Mutations in a minibinder against heat shock protein HslJ

The target was heat shock protein HslJ from Weeksellaceae, possibly a single domain of it.

Target sequence: MKKLAIAAVSFFLLSCGTATTASSSKTSAQPSLANSSWYLAEKVKGKTPTIAFQDGKISGNAQCNNYFADVNLDDSTGAFKSGVIGATKMSCDQIAAENTFLSMLQEADRYAVHGNTLELYKGNLLLLKFTKQ

Starting binder sequence: DDEEFEELKQYFQALAEEVTSSGSKEAKEKIKELKRLFKEMRKKFGKKNKEQLKYLKLRMDWAIQIAEQ

The two are predicted to dock like this:
Amino acid sequence: MKKLAIAAVSFFLLSCGTATTASSSKTSAQPSLANSSWYLAEKVKGKTPTIAFQDGKISGNAQCNNYFADVNLDDSTGAFKSGVIGATKMSCDQIAAENTFLSMLQEADRYAVHGNTLELYKGNLLLLKFTKQ
Amino acid sequence: DDEEFEELKQYFQALAEEVTSSGSKEAKEKIKELKRLFKEMRKKFGKKNKEQLKYLKLRMDWAIQIAEQ
């Protein structure tokens, strides 16, 4: 009686099914980081730092050492929170850079995924950028 | 002001990225400019923006450390 919009809504869904699927690719444009692996976008000497996400944890190489931590992610807000980071205790020429890398992982509070790029932020400040493996 | 700080943050981040993408000669000059910019930003905005300057320093240290490897 009141609204023809009910039929229009159903009609939009049908006629925009593939377009809604394109809008559904927005949900795939914010993909889960679960079971994903990334390497640092910037070129470095020695080992390239990595980050892998599995089972609610992060792990990877930070140049001198391997590291791991629990991680909390919220893909609806982009929230990122690393737990206390554990690492092996090897020293190498890149130990200062490793310490800075691990400090940035610990401080990060937000992430964004853009195609094959993962960015970690503190507020609106980009800290680390990775490329998907 | 807040707008000026945000503009300088964007420039600072771009300069840090240039440090890591440059050849060693250009990186040295950009590192000098990055350090000078950080000092001026801390002097002018440090009282109000302590936390953000802490993270800008972390970003700067990263850029310098990987460029000097």

Nothing was measured at the bench, so every structure and every outcome here is a computed prediction.

1. Lys9Tyr scored below the starting design. In the binder's first helix, Lys9 had hydrogen-bonded to target Asn124. Tyrosine bonded to that residue's backbone and lay against target Asn124 and Leu125, but binder Glu6 lost its own bond to Asn124. The added aromatic contact apparently did not make up for disturbing this polar arrangement.

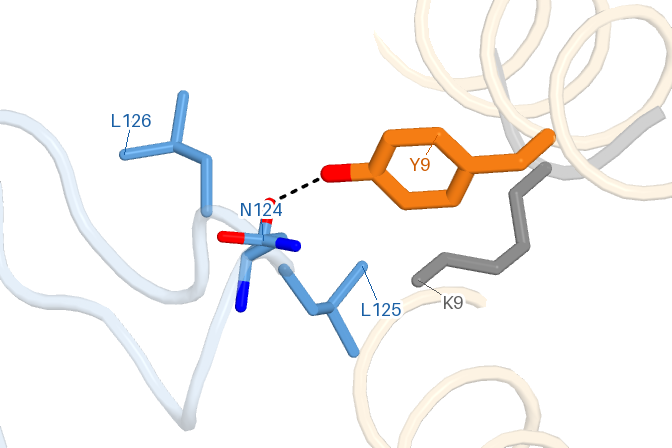
Lys9Tyr beside target Asn124, Leu125 and Leu126, with the old side chain gray, the new one orange and target residues blue. Throughout, dashed lines are the polar contacts of just the one model drawn; a bond that most other predictions lack is treated as absent in the text.

2. Gln69Met ranked about level with the starting design, which stayed in place. At the binder's tail, glutamine had hydrogen-bonded to target Gln63 and the Lys45 backbone. Methionine gave up those side-chain bonds but kept the main-chain bond to Lys45, still touched target Lys45 and Gln94, and added Val44. Other contacts lapsed, including the salt bridge from binder Arg59 to target Glu42. Greasy contact of similar reach may have offset the losses.

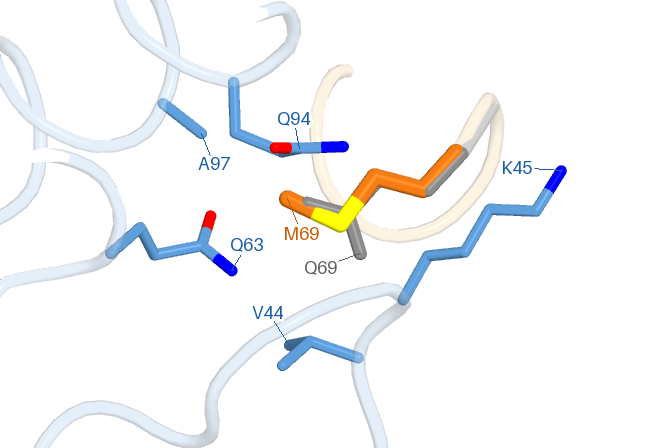
Gln69Met with target Val44, Lys45, Gln63, Gln94 and Ala97, the old binder overlaid on the new pose.

3. Leu56Phe made no real difference to the ranking. Either side chain, projecting from the second helix, rested on target Leu125. Binder Arg59 gained contacts with target Leu125 and the Leu126 backbone, while hydrogen bonds to target Asn124 and Glu107 disappeared. The larger ring seemed to trade some contacts for others.

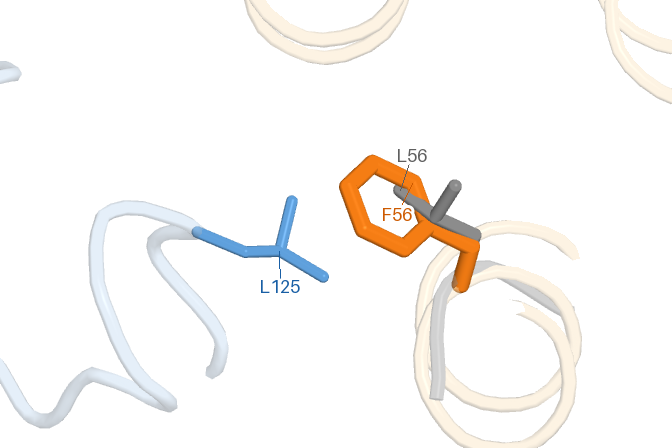
Leu56Phe against target Leu125, the old binder overlaid on the new pose.

4. Glu6Asp + Arg59Asn was strongly disfavored by the calculation. Both mutations shortened a side chain. Asp6 no longer reached target Asn124, and binder Lys9 let go of it too. In the second helix, Arg59 had paired with target Glu42 and lain along Leu127, whereas neutral Asn59 only grazed target Leu125 and Leu126. Lost reach was a plausible cause, though the mutant could not show which change mattered more.

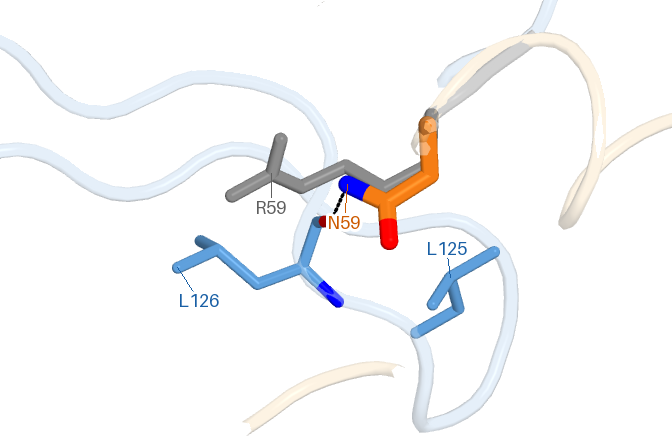
Arg59Asn near target Leu125 and Leu126, the old binder overlaid on the new pose.

5. Arg59His + Gln69Tyr ranked far worse than the best design so far. The mutant could not be placed on the target with any certainty, so its contacts offered no explanation. Rings had replaced two flexible side chains, one that had served target Glu42 and one that had served target Lys45 and Gln63. Either swap, or both, could have been responsible.

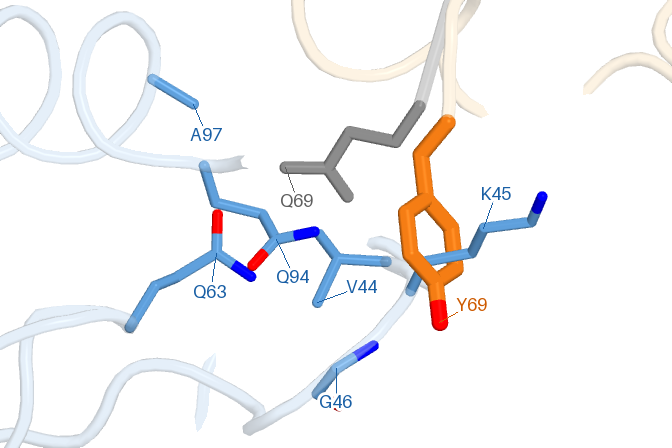
Gln69Tyr with target Val44, Lys45, Gly46, Gln63, Gln94 and Ala97, the mutant overlaid on the earlier design's pose.

6. Ile66Val + Gln69Ser scored far below the best design so far. Near the end of the second helix, Ile66 had touched target Glu42 and Val44. Valine, one carbon smaller, held only Val44. Serine lost the tail's hydrogen bonds and merely brushed target Lys45. Together, the smaller residues probably left this end of the interface underfilled.

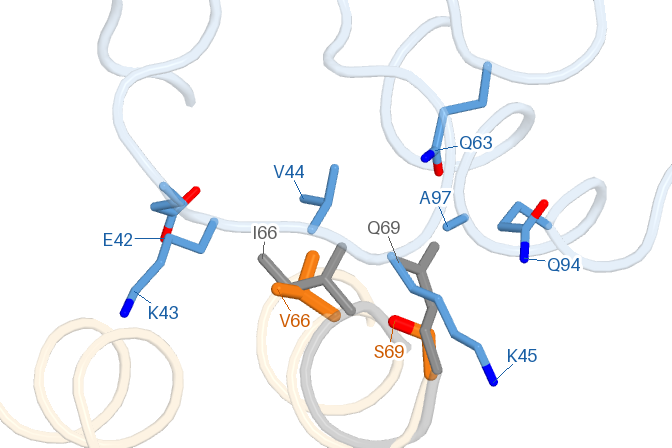
Ile66Val + Gln69Ser among target Glu42, Lys43, Val44, Lys45, Gln63, Gln94 and Ala97.

7. The calculation disfavored Gln13Phe + Tyr55Trp. In the first helix, Gln13 had touched target Leu125 and hydrogen-bonded to the Leu126 backbone. Phenylalanine, having no polar group, simply leaned on Leu126. In the second helix, Trp55 reproduced tyrosine's bond to target Glu107 and its contact with Glu107 and Lys122. The visible loss was therefore at position 13, but the bulkier tryptophan could also have contributed.

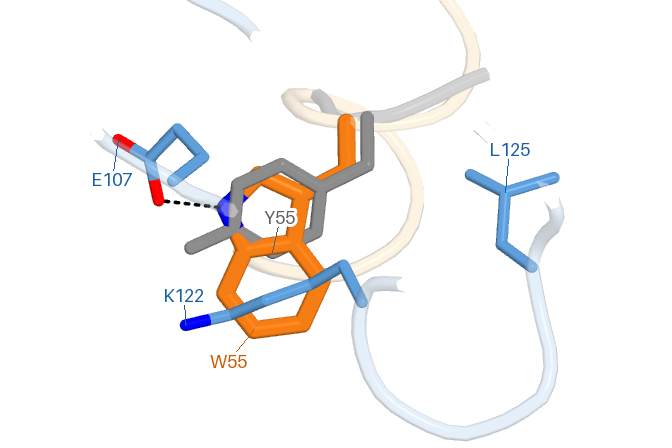
Tyr55Trp beside target Glu107, Lys122 and Leu125.

8. Gln65Leu + Ile66Leu ranked much worse. Gln65, in the second helix, had lain against target Ala96 and Ala97 while hydrogen-bonding to Thr100. Leucine touched Ala96 and Thr100 but could not make the bond. Leu66 kept isoleucine's partners, target Glu42 and Val44, despite its different branching. Binder Gln69 gained target Val44 but lost Gln63, and the distant salt bridge from binder Glu17 to target Lys129 broke, suggesting a subtly altered fit.

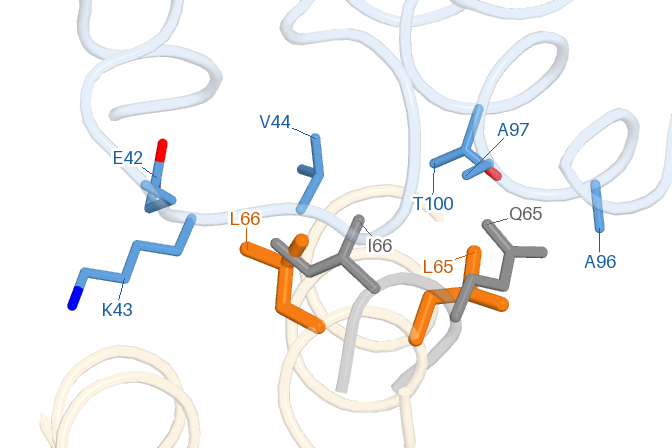
Gln65Leu + Ile66Leu with target Glu42, Lys43, Val44, Ala96, Ala97 and Thr100.

9. Ile66Thr, on its own, scored far below the best design so far. Threonine kept target Val44 but lost Glu42. The losses spread in both directions: binder Trp62 came away from target Leu128, and binder Gln69 lost its hydrogen bonds with target Lys45. Isoleucine's hydrophobic bulk seemed to brace its neighbors in a way that a smaller, polar residue could not.

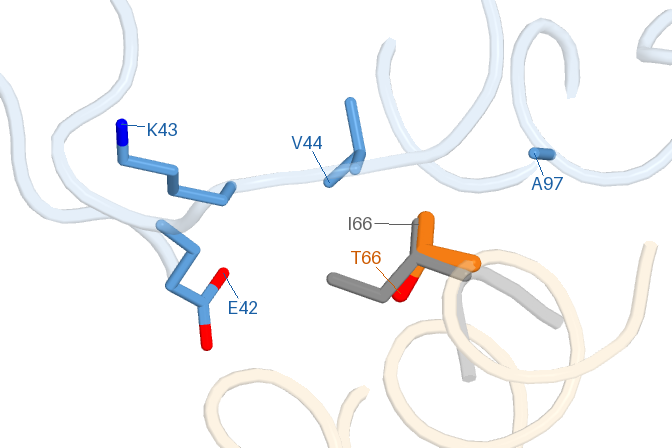
Ile66Thr near target Glu42, Lys43, Val44 and Ala97.

10. Gln13Met + Glu17Asp left the ranking essentially unchanged. Methionine stayed against target Leu125 without the bond to the Leu126 backbone, and the shorter Asp17 lost the salt bridge to target Lys129. Binder Glu6 also released target Asn124. These first-helix polar links thus appeared dispensable here, and a missing bond at position 13 was unlikely to be the whole explanation for mutant 7.

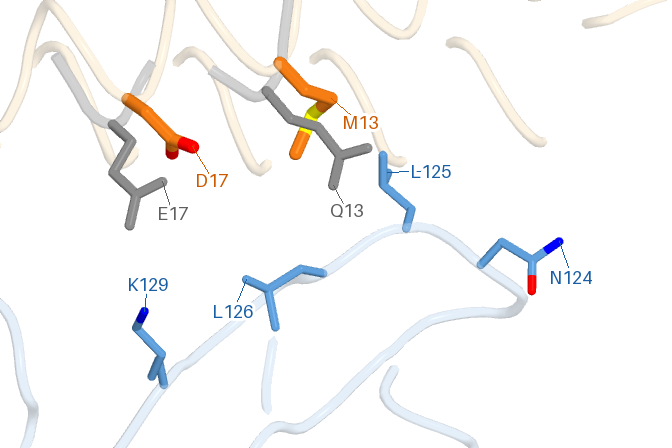
Gln13Met + Glu17Asp alongside target Asn124, Leu125, Leu126 and Lys129.

11. Gln69Asn was disfavored by the calculation. Asparagine carries the same amide on a chain one carbon shorter, and it retained only the main-chain bond to target Lys45. The side-chain contacts with target Lys45, Gln63 and Gln94 were gone. Since methionine had been tolerated, reach probably mattered more at this position than the amide did.

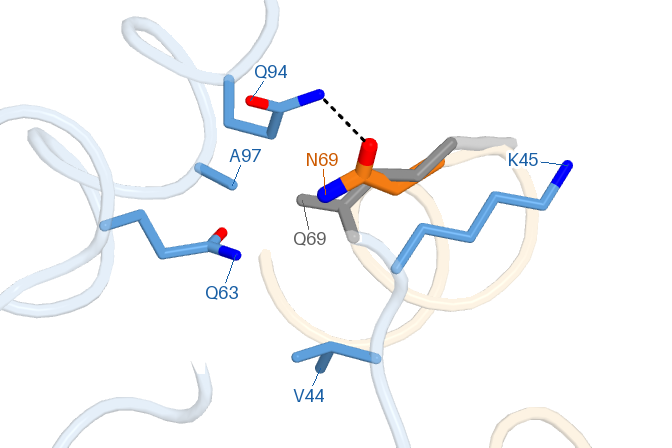
Gln69Asn with target Val44, Lys45, Gln63, Gln94 and Ala97.

12. Gln65Asn + Gln69Arg ranked far below the best design so far. Asn65 preserved glutamine's contacts and added a bond to the backbone of target Ala96. Arg69, however, kept only a contact with target Lys45, and binder Glu6 and Glu17 lost their partners. A positive charge beside a lysine may have been unwelcome, so length alone might not suffice at the tail, although neither mutation was tested separately.

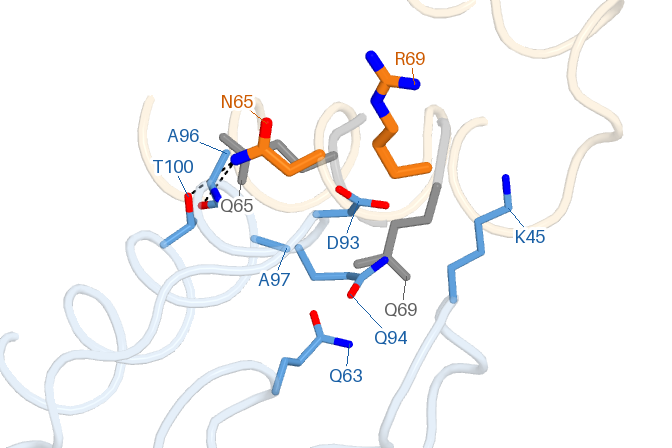
Gln65Asn + Gln69Arg among target Lys45, Gln63, Asp93, Gln94, Ala96, Ala97 and Thr100.

13. Gln65Leu alone scored below the best design so far. Leucine touched only target Ala96, giving up Ala97 and the hydrogen bond to Thr100. Binder Gln69 lost its bond to target Gln63, while binder Arg59 gained one to the target's Leu126 backbone. The site appeared to prefer a polar partner for the threonine hydroxyl. The drop was smaller than in mutant 8, implying that Ile66Leu had added to the cost there.

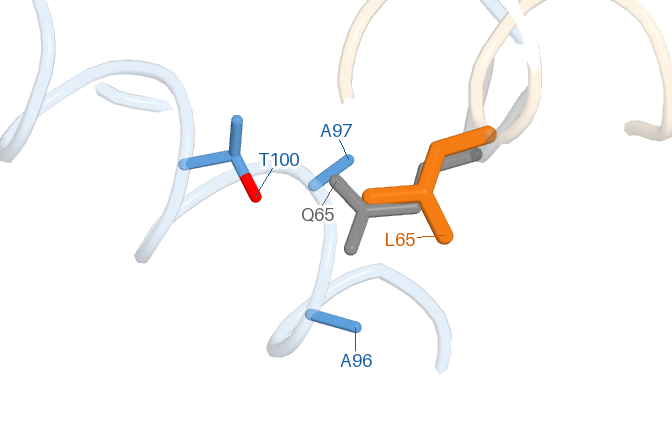
Gln65Leu facing target Ala96, Ala97 and Thr100.

14. Trp62Tyr was favored by the calculation and became the best design so far. From the second helix, tryptophan had filled a largely hydrophobic pocket formed by target Leu40, Ala97, Thr100, Phe101, Met104 and Leu128. Tyrosine touched all the same residues and dropped the hydrogen bond to target Glu42. The smaller ring may have sat more comfortably, but the contacts themselves did not explain the gain.

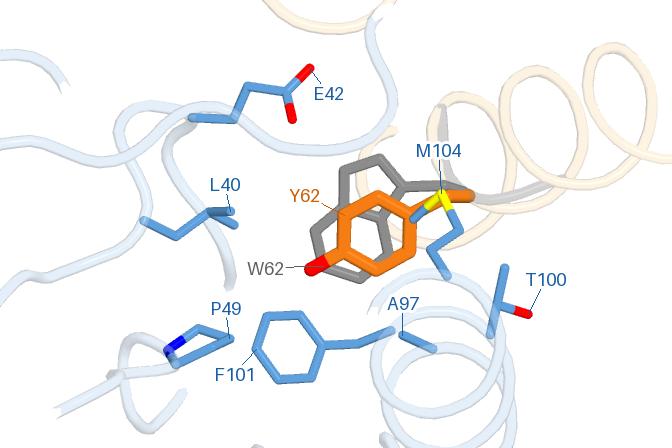
Trp62Tyr with target Leu40, Glu42, Pro49, Ala97, Thr100, Phe101 and Met104, the old binder overlaid on the new pose.

15. Tyr11Arg + Ile66Trp ranked far worse than the Tyr62 design. Position 11, in the first helix, had no lasting target contact before or after. Trp66 kept target Val44, lost Glu42 and reached Pro49 and Ala97, while binder Gln69 lost its bond to the backbone of target Lys45. The large ring may have crowded the tail, though an effect of Arg11 on the binder's own fold could not be excluded.

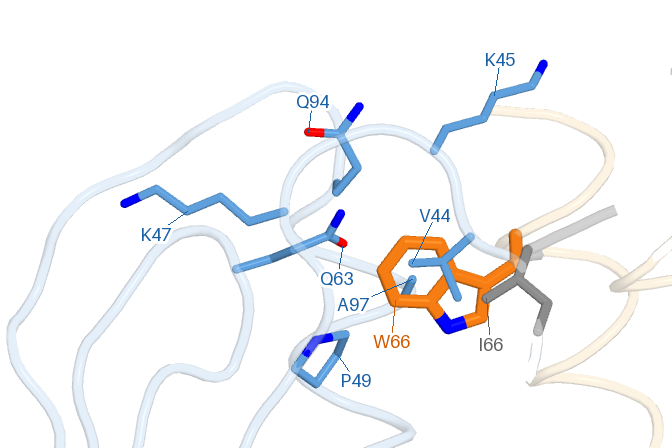
Ile66Trp among target Val44, Lys45, Lys47, Pro49, Gln63, Gln94 and Ala97.

16. Glu40Gln scored about the same as the best design so far. Neither side chain at this second-helix position engaged the target consistently, which probably explained why removing the charge mattered so little.

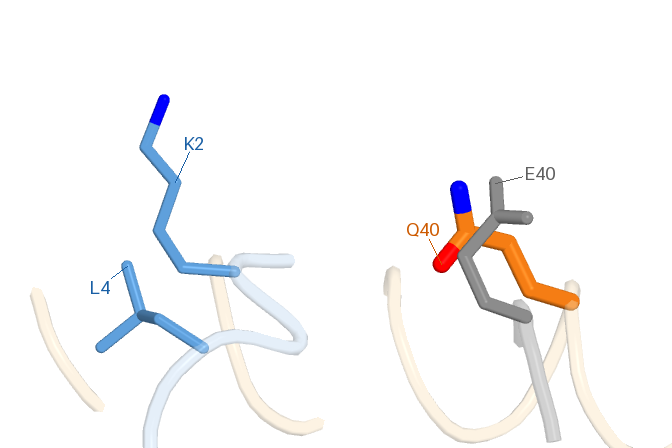
Glu40Gln shown with target Lys2 and Leu4.

17. With Thr20Ala, the ranking held steady. Late in the first helix, threonine had both touched and hydrogen-bonded to target Glu42. Alanine kept the contact without the hydroxyl, so that bond appeared to contribute little.

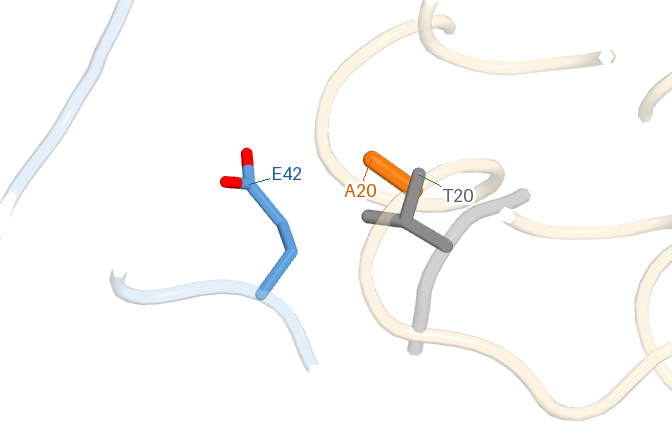
Thr20Ala beside target Glu42.

18. Ala14Asp was neither favored nor disfavored. This first-helix position made no stable contact with the target as either residue, and the new negative charge seemed to find nothing there to attract or repel.

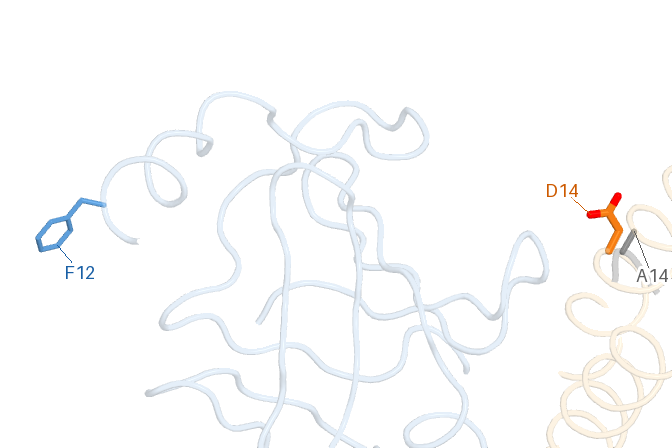
Ala14Asp shown with target Phe12.

19. Gly23Pro + Leu56Met scored above the best design so far, and both mutations were kept. Position 23, in the loop after the first helix, stayed clear of the target, though proline may have stiffened that turn. Met56 rested on target Leu125 as leucine had, and nearby binder Leu58 picked up a contact with target Ser103. A flexible methionine might have let the helix settle better, but the gain could not be assigned to either mutation alone.

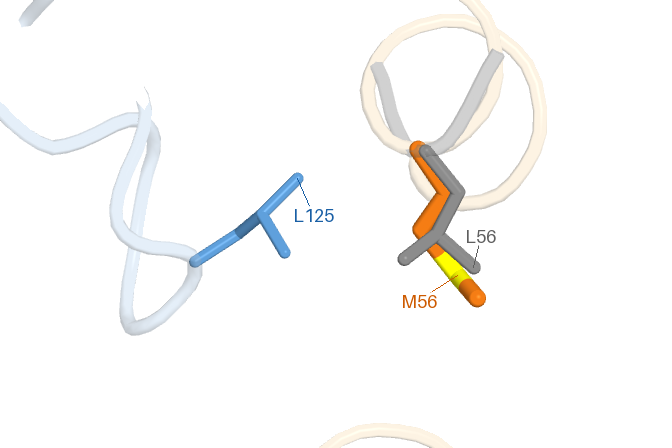
Leu56Met against target Leu125.

The best design overall carried Gly23Pro + Leu56Met + Trp62Tyr. It ranked better than the start, and its interface was predicted with confidence.

Final binder sequence: DDEEFEELKQYFQALAEEVTSSPSKEAKEKIKELKRLFKEMRKKFGKKNKEQLKYMKLRMDYAIQIAEQ

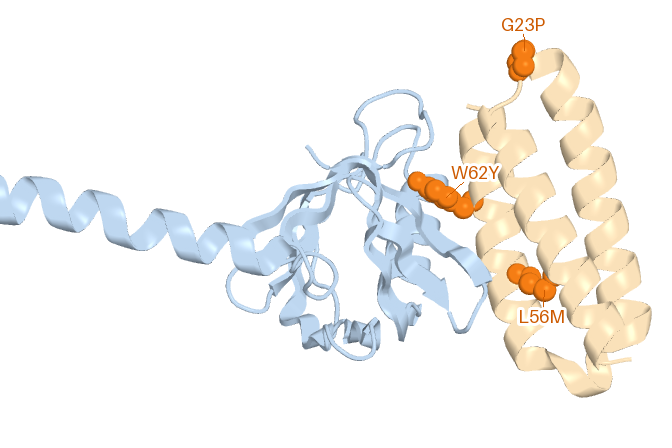
The whole final complex, with the target pale blue, the binder pale orange and side chains that differ from the start as orange spheres.

What, then, did this target want? The predictions favored an interface carried mainly by the binder's second helix and tail. They favored an aromatic residue at position 62, tyrosine over tryptophan, in the pocket around target Phe101 and Met104. Isoleucine was preferred at 66 against target Val44 and Glu42, a hydrogen-bonding glutamine at 65 facing target Thr100, and a long, neutral, unbranched glutamine or methionine at 69 beside target Lys45. Position 56 accepted several hydrophobic side chains against target Leu125, with methionine in the best design. Arg59 and Tyr55 looked worth keeping opposite target Glu42 and Glu107, although their replacements came only in double mutants.

The first helix was more forgiving, and its polar links from positions 13, 17 and 20 could be lost at little predicted cost. The calculations argued against tyrosine at 9, leucine at 65, a shortened side chain at 69 and, most consistently, any of the tested replacements for Ile66.